Engineer: The target is a putative acyl-CoA binding protein from Apicomplexa: MLDQDFQNATKYVAETKSMKVTNDQKLSFYKYYKQATVGDCNTERPGFYKLEEKAKWDSWNSVKGMSSDAAKEAYVNLLTSIQPSWRG

The starting antibody Fv, numbered sequentially along each chain, is: VH: EVQLVESGGGLVQPGGSLRLSCAASGFTVSDDVMHWVRQAPGKGLEWVARISLRESSTRYADSVKGRFTISADTSKNTAYLQMNSLRAEDTAVYYCAREPEGKIGTYGSFDYWGQGTLVTVSS VL: DIQMTQSPSSLSASVGDRVTITCRASQDIKLELLNLLAWYQQKPGKAPKLLIYWAISLQSGVPSRFSGSGSGTDFTLTISSLQPEDFATYYCQQSYDDPYTFGQGTKVEIK

Modelled complex:
């Protein structure tokens, strides 16, 4: 079930420190998580010297319009592509 | 193609003034943060100043604060560094550099640099 | 200010060698996701060229023999197989806090 898959995937990502990810993959996990759990980006773009916060915001805003279910699926698919055995 | 071209360097006496220009093409100076970075002969790189038109902000290194002013003219797509009360220790090649701000990219780094313009402050 | 210390100050190596250069920040420069550390190459008489941003991301157009690693305070630039065009001075730079600061540079000479 997609909702359970998503919850299991987010737990796996949070708990698995040995998983090697690129910076783009880190931001992609973030954007899909926010789109899935919050919806469209609904905050103002971070200002002055908030470089990581800007990168996170830009990433989240780039998936505006994606449904919660599509975002959950994208999150799970990203994890599966990086660590095919994550389900065990 | 992004390009940055500095001009305005030269020989000046201590206490004098110079205005450096950084002509940009391939992007709009109001979209990204424009920086000046200098390099004294045989030495490393030192950040000098930045301007973000998007955020209406300027910042300066302590070594130049009160003497240098960074500005930009969007109609000419050009950033400037006005250097007053010049000192011998200001002798350097001055580079302008772009820090991406409005797109996914290399936040916190300088992805394009100009060729540099030499400023020599000597009596 | 955050001080960036590079090691070694200079090195000589042969074409084909694996070269490593280290950069140490005087404080932790990692945020939640990203390490705000860049690497530049500068050849004599030329402007610096961005190689690596956010500690590990390769800039577009940079050969894959260049790679970055490290987190927090300790970072490494690696050239996996040194080429004649790679002799240059290399700088690290932090953007975690104002002012942005550079390492003192590492000069790589080819034997």

Analyst: All structures and binding outcomes here are predicted, not measured.

Engineer: How do heavy-chain E101D and G102L with light-chain L33R and D98V affect the favourability of binding? E101 and G102 touch target R45, L33 meets target K26, E52 and K56, and D98 hydrogen-bonds to target Y49.

Analyst: Predicted favourability drops sharply. No reliable pose emerges, and no single change can be blamed.

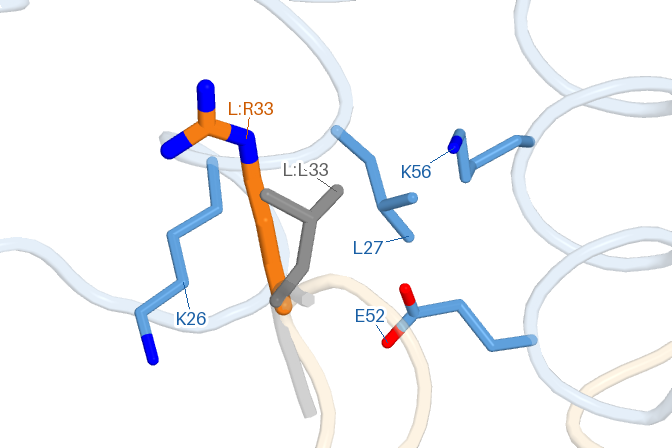
Light-chain L33R is overlaid on the earlier pose near target K26, L27, E52 and K56, with the old side chain gray, the new orange and the target's residues blue. The close-ups each come from a single predicted structure, whose polar contacts are dashed; some don't hold up in repeat predictions, and the text doesn't count them.

Engineer: Do heavy-chain R50L and R59L with light-chain L34K and Y100F raise, lower or preserve binding? Between them, the arginines and Y100 cover target F48 and Y49, while L34 touches target N23 and E52.

Analyst: They lower predicted binding, leaving no trustworthy structure to show why.

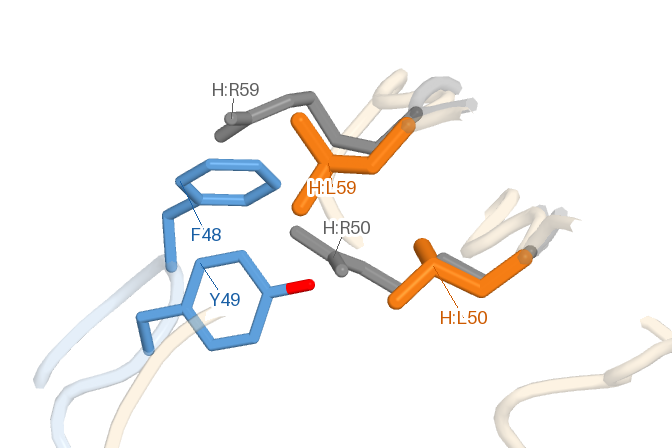
Heavy-chain R50L and R59L are overlaid on the earlier pose beside target F48 and Y49.

Engineer: Would light-chain E32Y compromise the hold? The glutamate salt-bridges target K56 and bonds through its backbone to the like-charged target E52.

Analyst: Yes, severely, the prediction says. The pose becomes uncertain, but losing the salt bridge is a plausible cause.

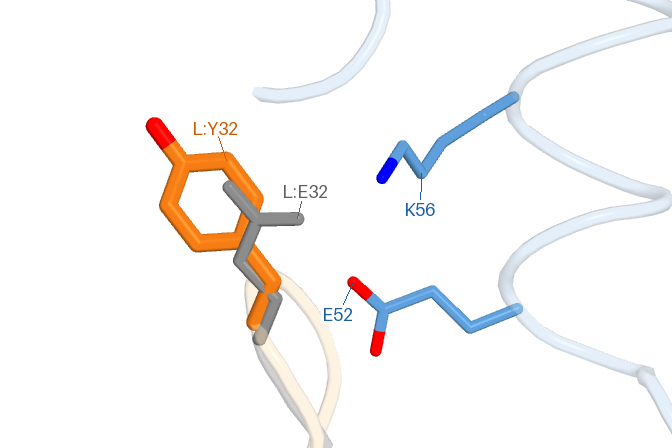
Light-chain E32Y is shown with target E52 and K56.

Engineer: Does light-chain L33E weaken or strengthen the grip? The leucine lies against target E52 and K56, and its backbone bonds to target K26 and E52.

Analyst: Neither, the modelled grip is essentially unchanged, so the starting design remains the baseline. New salt bridges, including one from this glutamate to target K26, may offset the lost packing.

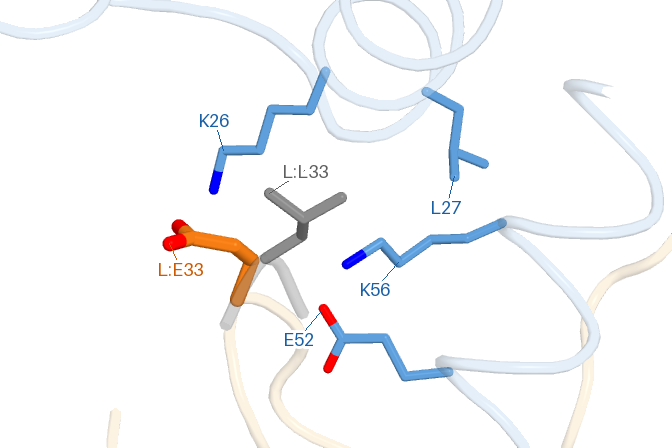
Light-chain L33E is shown with target K26, L27, E52 and K56.

Engineer: How does light-chain L36W affect favourability? The leucine rests on target L51.

Analyst: Computed favourability goes up, making this the baseline. Tryptophan keeps that contact and also reaches target E52, packing against it and donating a hydrogen bond, which probably explains the gain.

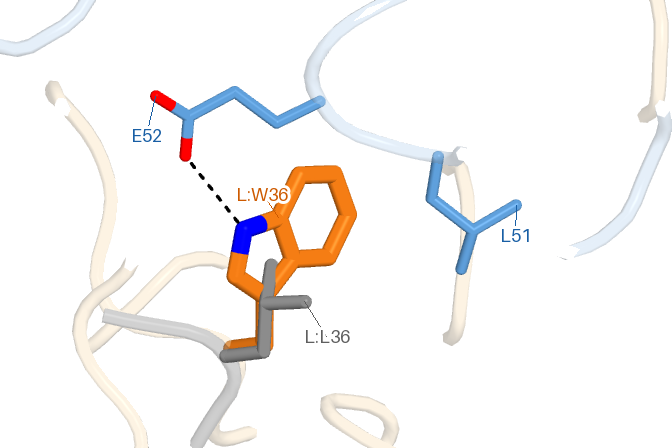
Light-chain L36W is shown with target L51 and E52.

Engineer: Do heavy-chain R54F and E55R raise, lower or preserve binding? R54 sits near the like-charged target R45, and E55 leans on target F48.

Analyst: They lower predicted binding. The phenylalanine finds no lasting contact. The new arginine touches target G47 and F48 and bonds to the target P46 backbone, but may reintroduce repulsion with target R45.

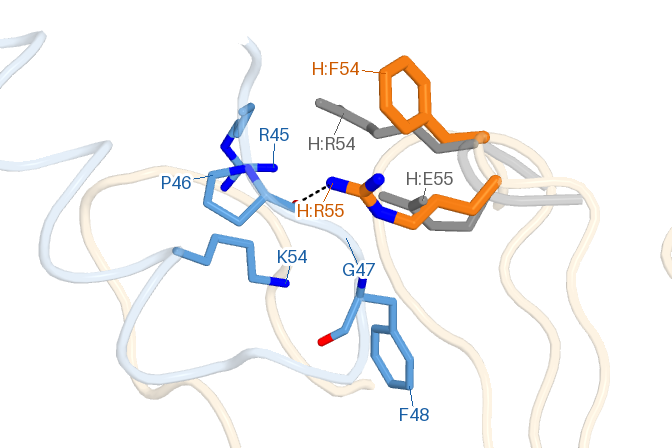
Heavy-chain R54F and E55R are shown with target R45, P46, G47, F48 and K54.

Engineer: Would light-chain L31G compromise the hold? That leucine presses against target E52.

Analyst: Unlikely; the hold is predicted to tighten greatly, and this becomes the baseline. Glycine only grazes target E52, but light-chain L33 gains target Y30, and light-chain E32 no longer crowds the charge of target E52. Glycine's flexibility may let the loop settle better.

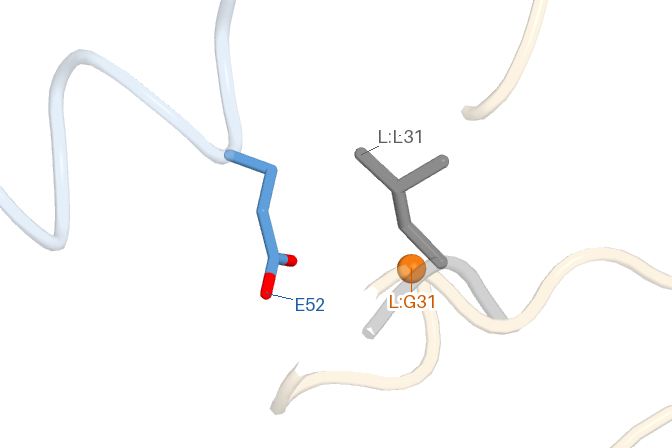
Light-chain L31G is shown with target E52.

Engineer: Do heavy-chain Y107R and G108S weaken or strengthen the grip? The tyrosine hydrogen-bonds to target R45 and D58 and lies along target K54, A55 and D58. The glycine skims target L51.

Analyst: They weaken the modelled grip greatly. Arginine holds no steady contact, and serine still only skims. Losing the ring against the target helix is the likelier cause, though neither change is isolated.

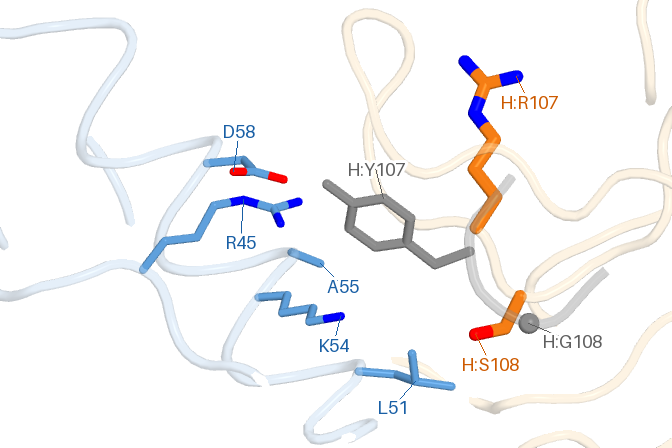
Heavy-chain Y107R and G108S are shown with target R45, L51, K54, A55 and D58.

Engineer: How do heavy-chain L53I and E55D affect favourability? L53 has no stable target contact, and E55 rests on target G47 and F48.

Analyst: Predicted favourability is about the same, so neither is kept. Isoleucine stays unengaged, while aspartate trades packing for a salt bridge to target K54, apparently an even exchange.

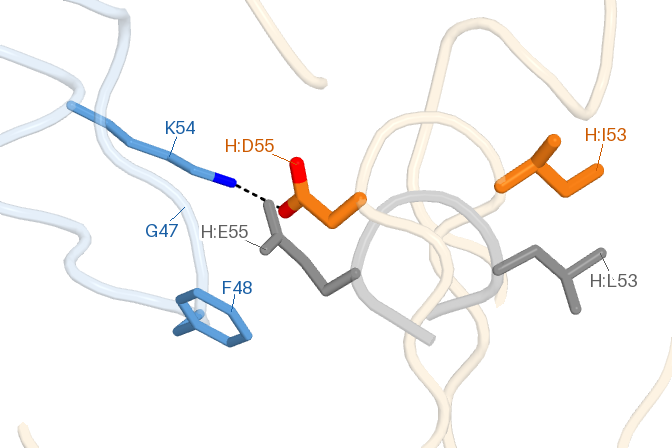
Heavy-chain L53I and E55D are shown with target G47, F48 and K54.

Engineer: Do light-chain L34F and I56T raise, lower or preserve binding? Both old residues touch target N23, and L34 also contacts target E52, including through a backbone hydrogen bond.

Analyst: They preserve computed binding, and the baseline stands. Phenylalanine adds target K26 and L27, and threonine hydrogen-bonds to target N23. Losing the backbone bond and light-chain L33's contact with target Y30 may cancel those gains.

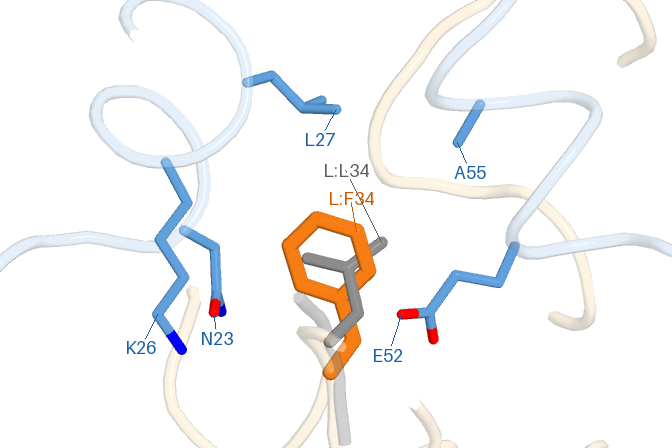
Light-chain L34F is shown with target N23, K26, L27, E52 and A55.

Engineer: Would light-chain I56V, shortening the side chain against target N23, compromise the hold?

Analyst: Unlikely; the predicted hold stays about the same, and the baseline keeps isoleucine. Valine hardly reaches target N23, suggesting this packing matters little.

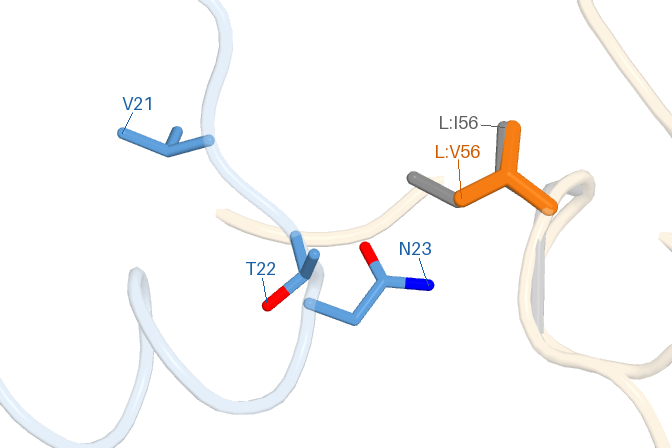
Light-chain I56V is shown with target V21, T22 and N23.

Engineer: Does heavy-chain G102N weaken or strengthen the grip? The glycine just brushes target R45 and D58.

Analyst: Neither, by prediction, so the baseline stays. Asparagine makes no persistent contact, and there seems little to lose here.

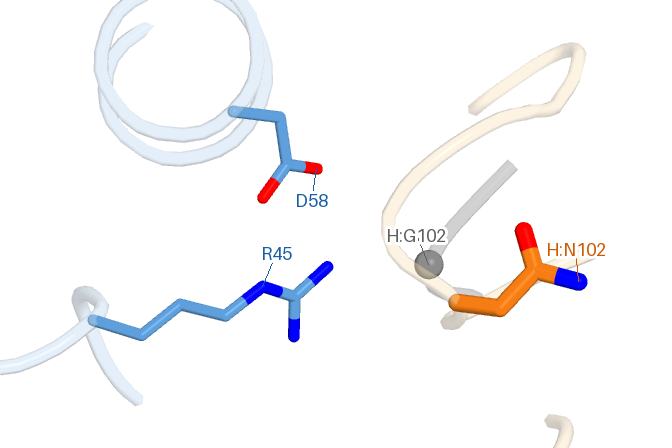
Heavy-chain G102N is shown with target R45 and D58.

Engineer: How do heavy-chain D32Y, E55D, G102N and I104P affect favourability? D32 has no steady target contact, E55 rests on target G47 and F48, G102 brushes target R45 and D58, and I104 grazes that same D58.

Analyst: Predicted favourability goes up, and all four enter the baseline. Proline packs against target D58, and the new aspartate and heavy-chain S52 touch target F48. Tyrosine stays unengaged, and asparagine only brushes target R45. E55D and G102N looked neutral earlier, so proline's packing may contribute, but the credit can't be assigned.

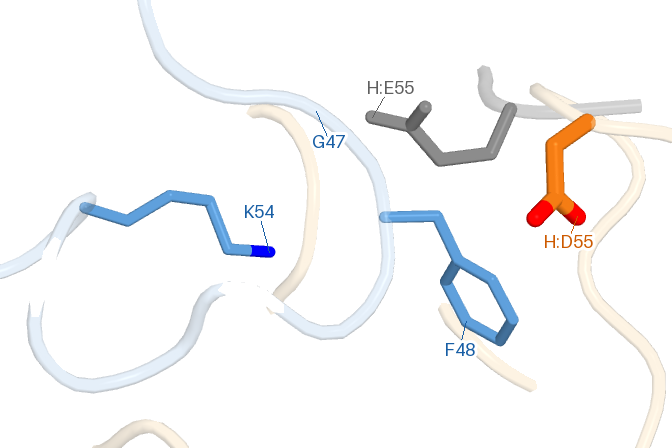
Heavy-chain E55D is shown with target G47, F48 and K54.

Engineer: Do heavy-chain S52Y and D55W raise, lower or preserve binding? Both old residues touch target F48.

Analyst: They raise predicted binding and join the baseline. Tyrosine meets target F48, and tryptophan spans target G47, F48 and Y49. Heavy-chain E101 gains salt bridges to target R45 and K54, though heavy-chain R50 loses target Y49. Broad rings probably suit this aromatic target loop.

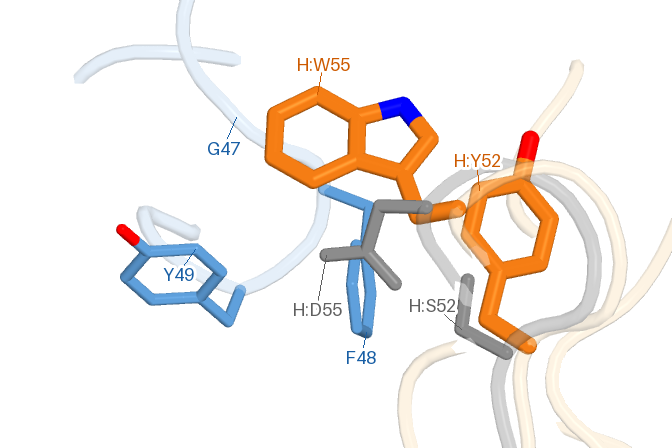
Heavy-chain S52Y and D55W are shown with target G47, F48 and Y49, the old binder overlaid on the new pose.

Engineer: Would light-chain L33G compromise the hold? The leucine now lies against target Y30 and K56, its backbone bonded to target K26 and E52.

Analyst: Yes, the expected hold is far weaker, with no dependable pose. Since glutamate was tolerated earlier, this position may need a side chain that engages the target or steadies the loop.

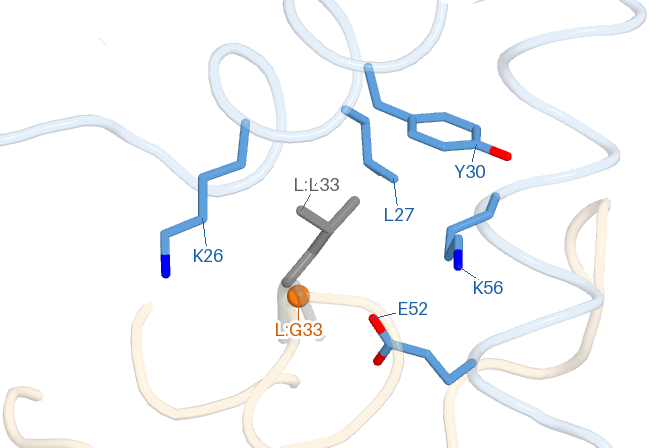
Light-chain L33G is overlaid on the earlier pose beside target K26, L27, Y30, E52 and K56.

Engineer: Do light-chain L34Y and W36M weaken or strengthen the grip? L34 touches target N23 and bonds through its backbone to target E52. W36 covers target L51 and E52, hydrogen-bonding to the latter.

Analyst: They weaken the predicted grip greatly. Tyrosine adds contacts including target K26 and L27, but methionine only rests on target E52, and light-chain L33 loses target Y30. Given tryptophan's earlier benefit, its removal probably contributes, though tyrosine may too.

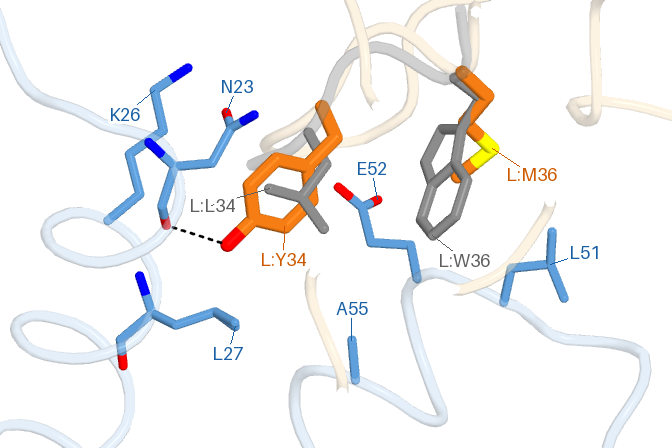
Light-chain L34Y and W36M are shown with target N23, K26, L27, L51, E52 and A55.

Engineer: How does light-chain L34R, replacing that same leucine beside target N23 and E52, affect favourability?

Analyst: Computed favourability falls steeply, and no reliable pose remains. Positive charge near target K26 may be unwelcome, which would also fit the design containing light-chain L34K.

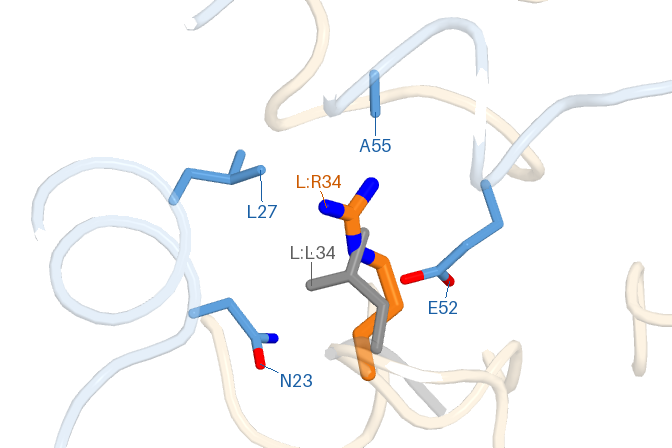
Light-chain L34R is shown with target N23, L27, E52 and A55.

Engineer: Which design is best overall?

Analyst: The one carrying light-chain L31G and L36W with heavy-chain D32Y, S52Y, E55W, G102N and I104P. It is predicted to bind far better than the start, with a confidently modelled interface: VH: EVQLVESGGGLVQPGGSLRLSCAASGFTVSDYVMHWVRQAPGKGLEWVARIYLRWSSTRYADSVKGRFTISADTSKNTAYLQMNSLRAEDTAVYYCAREPENKPGTYGSFDYWGQGTLVTVSS VL: DIQMTQSPSSLSASVGDRVTITCRASQDIKGELLNWLAWYQQKPGKAPKLLIYWAISLQSGVPSRFSGSGSGTDFTLTISSLQPEDFATYYCQQSYDDPYTFGQGTKVEIK

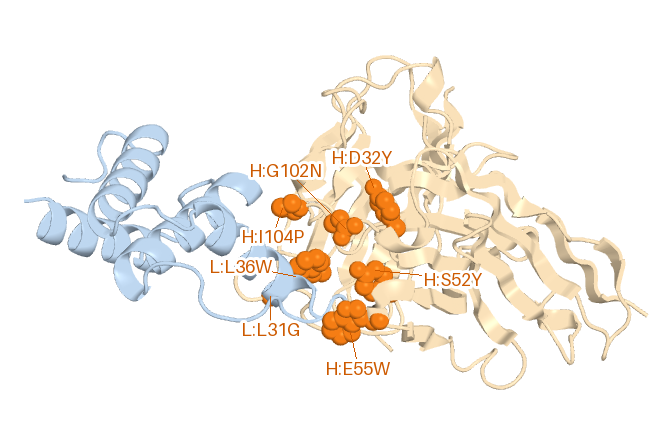
The final complex shows the target in pale blue, the binder in pale orange and the changed side chains as orange spheres.

Engineer: What does this target want from a binder?

Analyst: The predictions favour aromatic side chains in three places: heavy-chain Y52 and W55 around target F48, heavy-chain Y107 along target K54, A55 and D58, and light-chain W36 on target L51 and E52. The last two also supply hydrogen bonds.

They also favour acids facing the target's basic residues, with heavy-chain E101 at target R45 and K54, and light-chain E32 at target K56. The backbone of light-chain 32 to 34 holds target E52, and that loop fares best with glycine at 31, while leucine serves well at 33 and 34. Light-chain 56 tolerates smaller side chains.

The predictions argue against tyrosine at light-chain 32, glycine at 33 and arginine at 34. Arginine at heavy-chain 55 or 107 also looks unfavourable, though that evidence comes from paired changes.